User: The target is a DUF3106 domain-containing protein.

Target sequence: MNNSGGQHFGGQQGNGNFQQQRHPEHLPQWYRQHQNLSPQQQQRALHNEPGFNRLPSQEQQRLSNRLQQLNSMPPERRQRILQRNEALEKLSPEQRQQVRSTMQQASQMPEDRRRMMRRAFRDIAQLPPAQRQAILDSPQFKTQFSDQERQILGTMMSIEPYNLEQHNPEQRSPEPLNQEPRNLEQPPGSGMEYYGR

Starting minibinder: PPPYKLSPKLRRLLRRLRRLLANAENSDDVEELFFAMDEFEDAVEKEEVGEDDRDFVSFFLAQMQIKINLFMSFFR

The predicted pose of the binder on its target:
């Protein structure tokens, strides 16, 4: 249960300075706190939130539309969005370094290994989180994958929402992916711009 | 060759995800990314793509979540 700390919703860095007065941009968290209201009551509550009326009109409309989207989608899709937003956790310096290293290592693998890794990722991600580490550490898996490859898989699964200990095991999200070369214009800050490219 | 054989529609959604990630500057952009990821996942499920494409999609979305978490770490 994570109902405190609704304040570490992106952009709270001193340098960003674009989120100081707009707590509604944390709509997924806000939505969870207001799920017992009707859609009409939710829209009224949103428009009455402190600071909402000081947002640009375009932003006010965006938030109202998002709320409508959340209410109109099937529960399973709504849960995927909410879970991913909850998975936004501040990474420790050690976690950041590990993730950057992992993504860089993965980007250097030959395609045949990446294909095997993608298949393994999808298979293991469908299991309950409690079982995943046992598979990664099993003798059979160690025969098929190197220590480096197993570390990459484990690191990718350690980020919420793939750590489903907090979620119903029957959820089917998210599906694993391969890299696409054109989309890694990411800042060097991500450190792993070429994984799977 | 690309590691996938996604339809033109799915390739367009994939390119949109990459563009949104590349241009993200704040938490509103991150929320947009999560909605776009859901749209992509739903479209992939509806097209019943092949196994290699399912592997690609699953791994790509995991990579996106990691990149978003790294991105958000620079805001704090």
């Amino acid at each position: 249960m994570n109902n405190s700390g609704g304040q570490h919703f992106g952009g709270q860095q001193g340098n960003g300075n674009f989120q100081q007065q707009r707590h509604p941009e944390h709509l997924p968290q806000w939505y969870r706190q207001h799920q017992n209201l009707s859609p009409q009551q939710q829209q009224r509550a949103l428009h009455n939130e402190p600071g909402f009326n000081r947002l640009p009109s375009q932003e006010q409309q965006r938030l109202s539309n998002r709320l409508q989207q959340l209410n109109s989608m099937p529960p399973e899709r709504r849960q995927r969005i909410l879970q991913r937003n909850e998975a936004l956790e501040k990474l420790s310096p050690e976690q950041r370094q590990q993730v950057r290293s992992t993504m860089q290592q993965a980007s250097q693998m030959p395609e045949d290994r990446r294909r095997m890794m993608r298949r393994a990722f999808r298979d293991i991600a469908q299991l309950p989180p409690a079982q995943r580490q046992a598979i990664l550490d099993s003798p059979q898996f160690k025969t098929q994958f190197s220590d480096q490859e197993r570390q990459i898989l484990g690191t990718m699964m350690s980020i919420e929402p793939y750590n489903l200990e907090q979620h119903n095991p029957e959820q089917r999200s998210p599906e694993p992916l391969n890299q696409e070369p054109r989309n890694l214009e990411q800042p060097p800050g991500s450190g792993m711009e070429y994984y799977g490219r | 060759p690309p590691p996938y054989k996604l339809s033109p529609k799915l390739r367009r959604l994939l390119r949109r995800l990459r563009r949104l990630l590349a241009n993200a500057e704040n938490s509103d952009d991150v929320e947009e990314l999560f909605f776009a990821m859901d749209e992509f996942e739903d479209a992939v499920e509806k097209e019943e793509v092949g196994e290699d494409d399912r592997d690609f999609v699953s791994f790509f979305l995991a990579q996106m979540q990691i990149k978003i978490n790294l991105f958000m770490s620079f805001f704090r």

All structures and binding effects here are computed, not measured. What does the binder substitution Asn69Phe do?

Model: Asn69Phe is predicted to diminish binding sharply. On the binder's third helix, Asn69 hydrogen-bonds to the backbone of target Ala87 and rests against Leu88. A phenyl ring cannot make that bond and may be too bulky, though the candidate has no reliable pose to confirm either explanation.

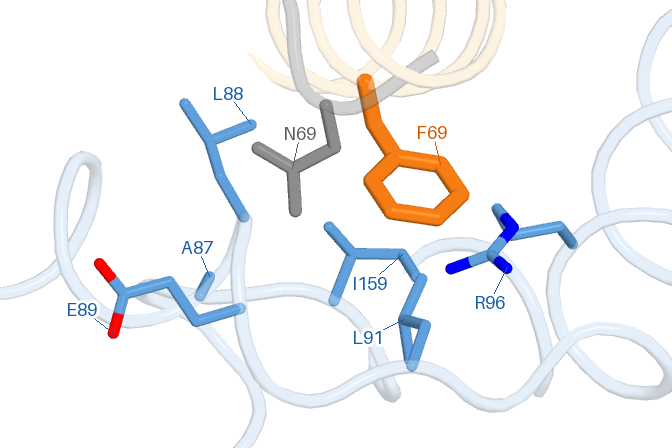
Binder Asn69Phe, with the old side chain gray, the new one orange, and target residues including Ala87 and Leu88 blue. The close-ups each come from a single predicted structure, whose polar contacts are dashed; the text goes by what most predictions agree on, which may be fewer bonds.

User: What about Phe56Met with Phe60Ala?

Model: The pair is a large predicted loss. Both lie on helix 3, where Phe56 grazes target Arg118 and Phe60 has no consistent target partner. No convincing complex emerges. Removing the rings might disturb the interface or the binder's own packing, but their effects cannot be separated.

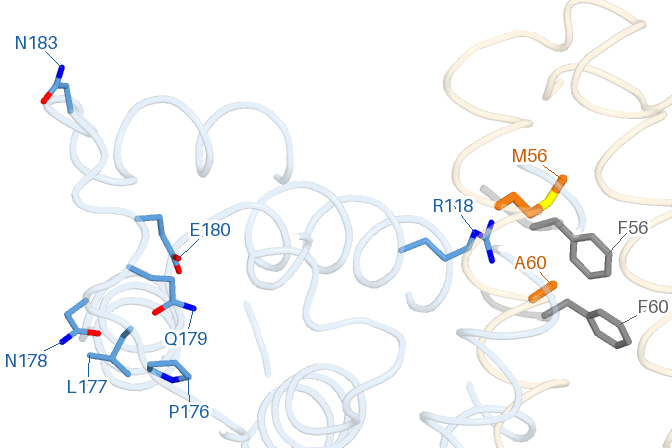
Phe56Met and Phe60Ala, shown with target Arg118 and Pro176 through Glu180.

User: And Phe56Trp?

Model: Phe56Trp is predicted to boost binding, making this the best design so far. Tryptophan lies against target Arg118, which phenylalanine only brushes, and its broader ring plausibly suits arginine's flat, positive end. The binder also shifts, and its Ser58 loses contact with target Phe121.

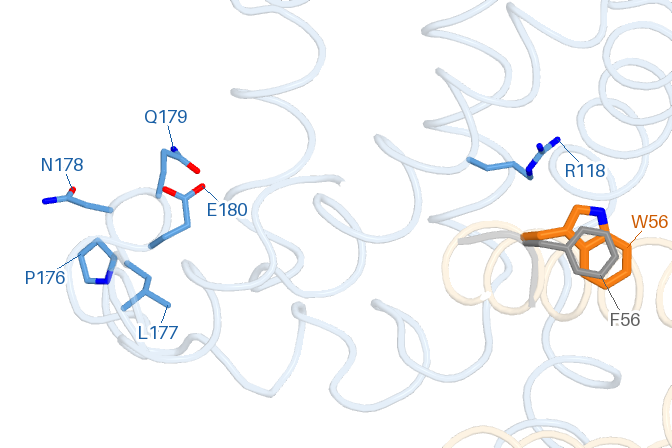
Phe56Trp, shown with target Arg118 and Pro176 through Glu180.

User: Keeping Trp56, how does Leu70Phe fare?

Model: Leu70Phe is expected to hurt badly. Leu70, on helix 3, nestles among the target's Arg96, Val99 and Arg100. With phenylalanine the binder cannot be placed reliably, so a rigid ring may not fit where the smaller, branched chain does.

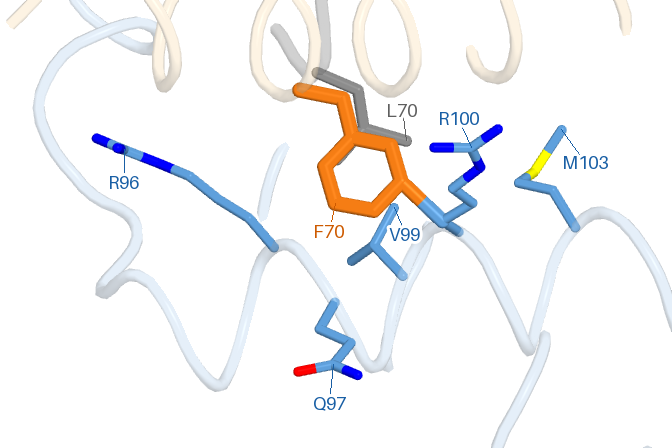
Leu70Phe, shown with target Arg96, Val99 and Arg100.

User: What happens with Phe34Leu and Asn69Thr?

Model: This candidate is predicted to bind far more weakly. On helix 2, Phe34 touches target Arg84, Asn85 and Leu88, whereas leucine misses Leu88. Thr69 keeps asparagine's contacts with target Leu88 and Leu91. The binder moves, and its Arg54 and Ser58 stop packing against target Arg122. The smaller leucine may seat it less well, but either substitution could be responsible.

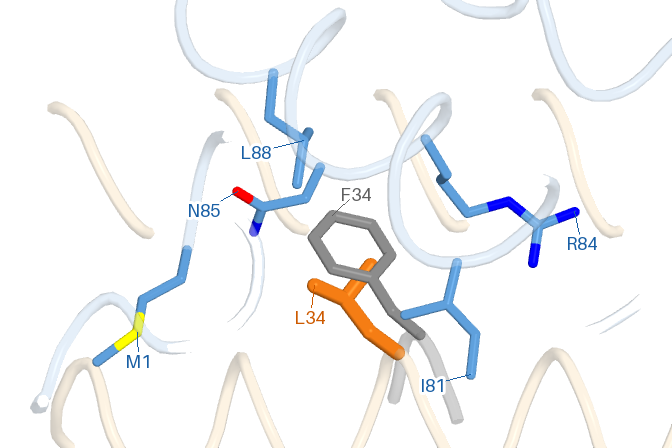
Phe34Leu, shown with target Arg84, Asn85 and Leu88.

User: How about Asn26Thr plus Asp38Ile?

Model: Together they are predicted to be very damaging, leaving no dependable pose. The binder's loop residue Asn26 has no lasting target contact, but Asp38 on helix 2 forms salt bridges with target Arg77 and Arg80 and touches Ile81. Isoleucine cannot pair with those charges, which is a likely cause, though it is not tested alone.

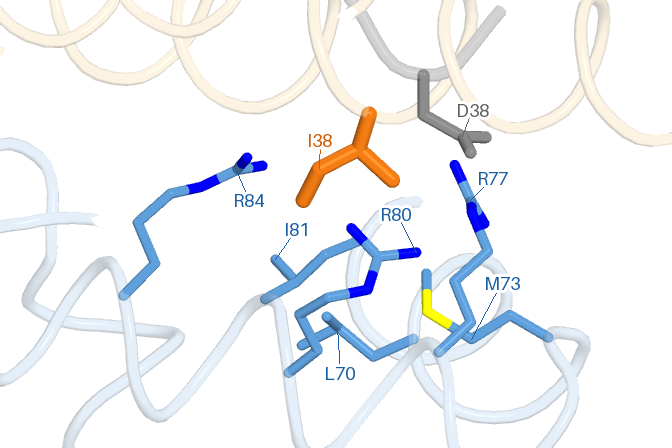
Asp38Ile, shown with target Arg77, Arg80 and Ile81.

User: What do Arg54Val and Ser73Tyr do?

Model: They bring a steep predicted loss. On helix 3, Arg54 leans against target Arg122 despite their like charges, while Ser73 meets target Arg96. Valine would remove the repulsion but perhaps also useful packing, and tyrosine may crowd serine's spot. Without a trustworthy pose, both remain guesses.

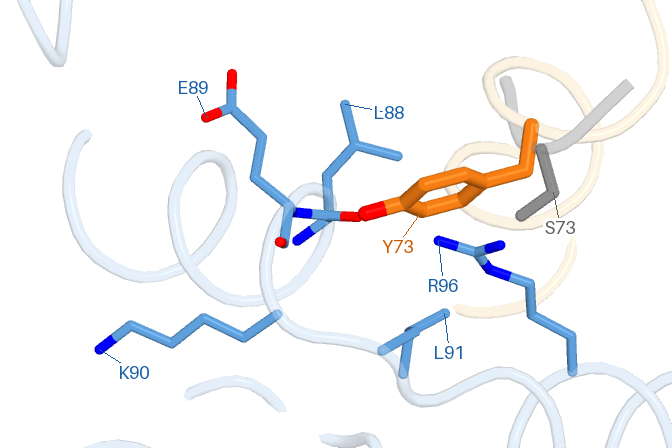
Ser73Tyr laid onto the earlier design's pose, with target Leu91 and Arg96.

User: And Phe34Tyr?

Model: Phe34Tyr is expected to hurt greatly. It adds just a hydroxyl to the ring lying against target Arg84, Asn85 and Leu88, yet the binder no longer finds a clear position. The site may lack room or a hydrogen-bond partner for that polar group.

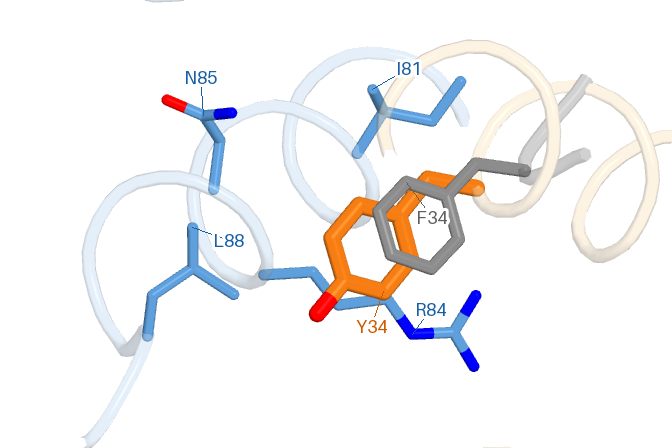
Phe34Tyr, shown with target Ile81, Arg84, Asn85 and Leu88.

User: What about Ser27Glu with Phe71Gln?

Model: The pair is predicted to be advantageous, and both join Trp56 in the best design so far. Ser27 on helix 2 has no regular target partner, whereas glutamate reaches target His26, lying against it and forming a hydrogen bond. Position 71 on helix 3 makes no sustained target contact either way.

Elsewhere, binder Gln65 gains a hydrogen bond to target Arg84 but leaves Pro161, binder Phe74 meets target Arg96, and binder Glu41 loses its salt bridge to target Arg84. The His26 contact is a plausible contributor, but neither substitution can take sole credit.

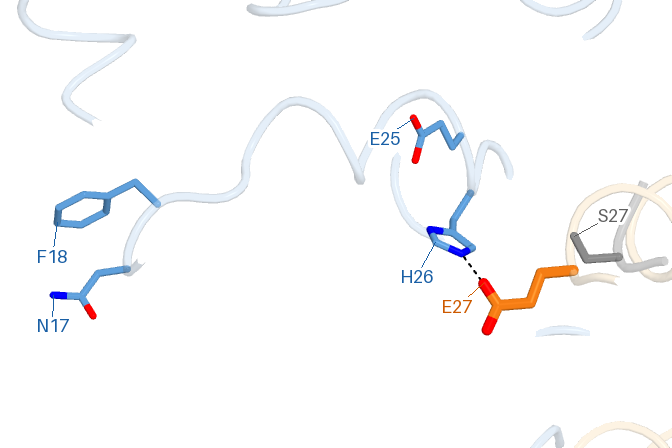
Ser27Glu, shown with target Glu25 and His26.

User: From there, what do Ala22Arg and Gln65Met do?

Model: They are predicted to diminish binding. Position 22 on helix 1 engages the target in neither form. Gln65 on helix 3 hydrogen-bonds to target Arg84, including its backbone, while methionine merely rests against Arg84 and Ile159. Target His26 also trades binder Glu27 for Asp28 and Glu31, and Asp28 loses its salt bridge to target Arg62. Losing glutamine's polar end may matter, though this pair cannot establish that.

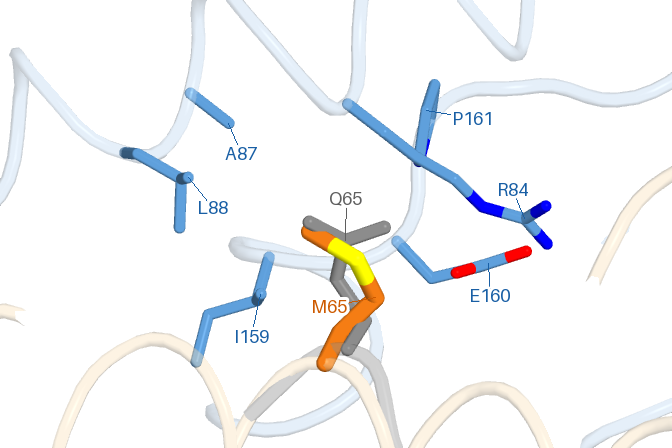
Gln65Met, shown with target Arg84 and Ile159.

User: How does Trp56Lys fare?

Model: Trp56Lys is a large predicted loss. Lysine still touches target Arg118 and also reaches Met192, but it replaces an aromatic face with a positive charge that probably repels the arginine. The binder shifts, with its Asp55 no longer packing against target Arg118, nor its Arg54 against target Arg122.

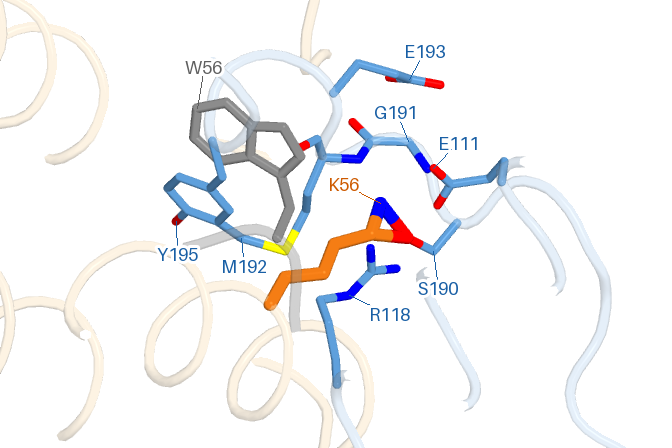
Trp56Lys, shown with target Arg118 and Met192.

User: And Glu32Gln with Trp56Gln?

Model: This candidate is predicted to bind much more weakly. Glu32 on helix 2 forms a salt bridge with target Arg66, which neutral glutamine only skims. Gln56 still contacts target Arg118, but the pose changes, costing binder Gln65 a hydrogen bond to target Arg84 and binder Lys67 its contact with target Met103. The missing charge, the missing ring or both could explain it.

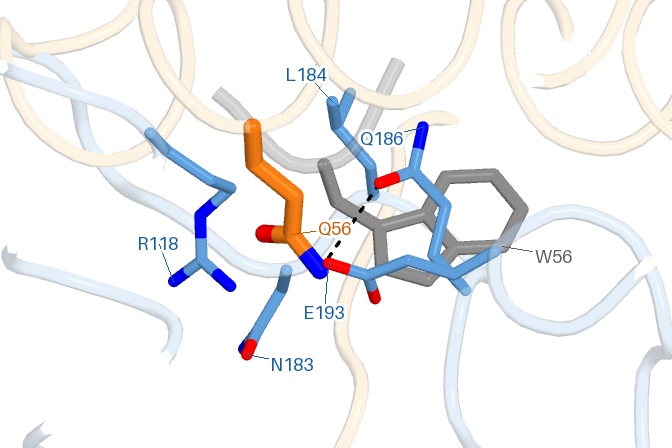
Trp56Gln, shown with target residues including Arg118.

User: What does Phe59Trp do?

Model: Phe59Trp is predicted to be tolerated, with no clear change, so Phe59 stays. This helix 3 ring sits against target Arg118, Phe121 and Met156. Tryptophan keeps those and adds Met117 and Leu153. There seems to be room for it, but the contacts do not explain why the extra packing brings no gain.

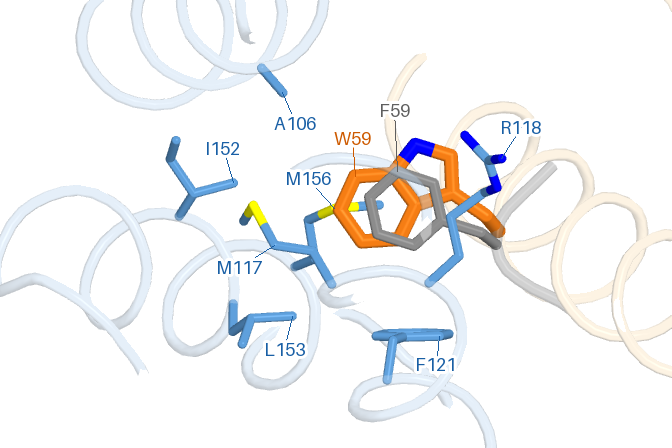
Phe59Trp, shown with target Met117, Arg118, Phe121, Leu153 and Met156.

User: What about Gln65Met on its own?

Model: Gln65Met alone is expected to hurt. Methionine touches target Arg84 and Pro161 but gives up glutamine's hydrogen bonds to Arg84. Binder Asp38 and Glu45 also lose their salt bridges to target Arg80, and binder Asn69 its bond to the backbone of target Ala87. Both methionine candidates lack the Arg84 bonds, suggesting that this position needs a polar tip.

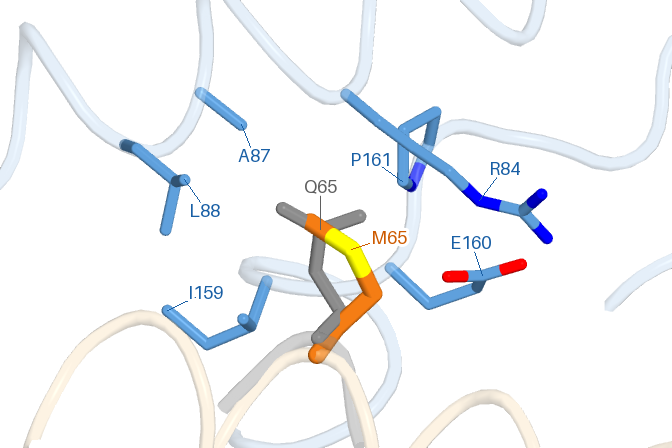
Gln65Met, shown with target Arg84 and Pro161.

User: How about Ala24Leu and Glu32Asp?

Model: They are expected to leave binding about the same and are not carried forward. Loop position 24 has no persistent target contact before or after. Asp32 preserves the salt bridge to target Arg66, suggesting that charge matters more than length here. Some packing against target Pro28, Arg96 and Val99 disappears, while binder Glu41 regains its bridge to target Arg84.

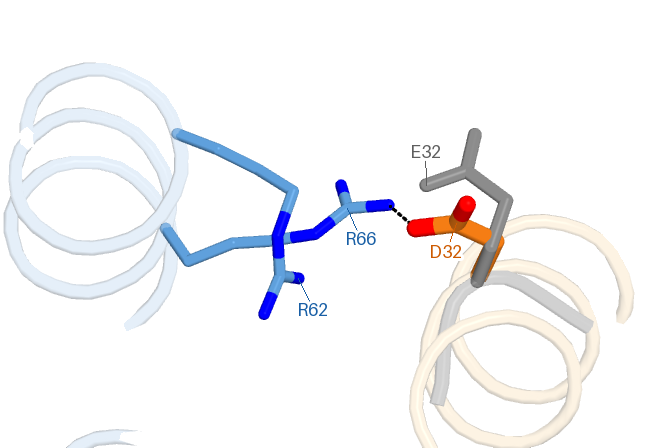
Glu32Asp, shown with target Arg62 and Arg66.

User: And Glu31Met with Phe59Ala?

Model: The pair is predicted to be severely damaging. Glu31 on helix 2 touches target Pro28 and forms a salt bridge with Arg62, which uncharged methionine cannot do. Alanine removes the ring that meets target Arg118, Phe121 and Met156. Either loss could matter, and no credible pose remains to help tell them apart.

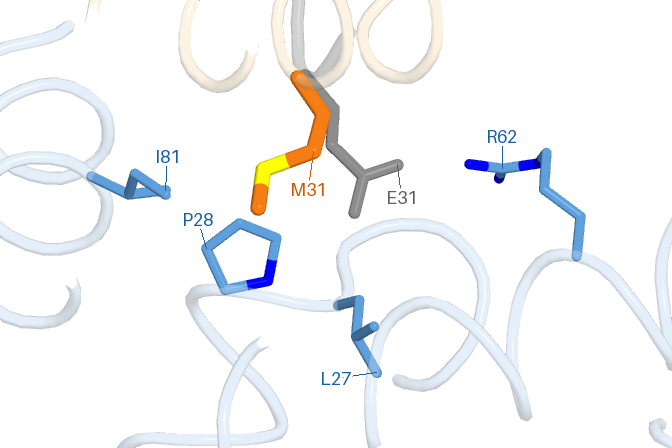
Glu31Met laid onto the earlier design's pose, with target Pro28 and Arg62.

User: Which design is best overall?

Model: The one carrying Ser27Glu, Phe56Trp and Phe71Gln, which is predicted to bind more tightly than the start, with a confidently modelled interface.

Final sequence: PPPYKLSPKLRRLLRRLRRLLANAENEDDVEELFFAMDEFEDAVEKEEVGEDDRDWVSFFLAQMQIKINLQMSFFR

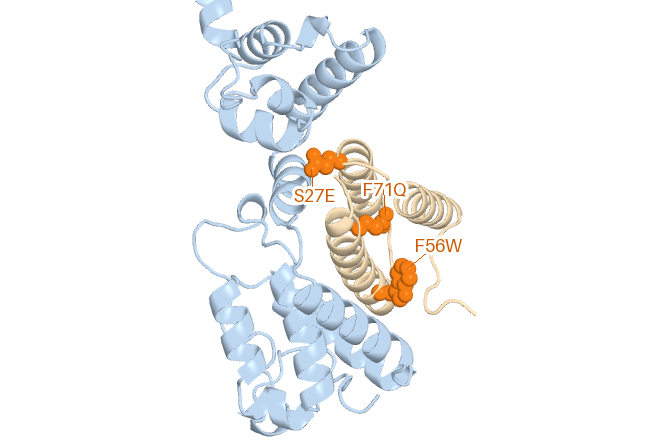
The final complex, target pale blue and binder pale orange, with binder Glu27, Trp56 and Gln71 as orange spheres.

User: What does this target want from a binder?

Model: The predictions favor two helices that meet the target's many arginines with acids and rings. On helix 2, acids at 28, 31, 32, 38, 41, 42 and 45 pair with target Arg62, Arg66, Arg77 and Arg80. Binder Phe34 and Phe35 supply nonpolar packing, and Glu27 reaches target His26.

On helix 3, they favor acids at 51, 52 and 55 facing target Arg119 and Arg122, tryptophan at 56 against target Arg118, and phenylalanine or tryptophan at 59. Binder Gln65 and Asn69 provide hydrogen bonds, beside the branched nonpolar chains of Ile66 and Leu70.

They argue against phenylalanine at 69 or 70, tyrosine at 34, lysine at 56 and methionine at 65. Removing the acids at 31, 32 or 38, shrinking 34 or 59, or enlarging 73 also looks risky, though that evidence comes only from paired substitutions.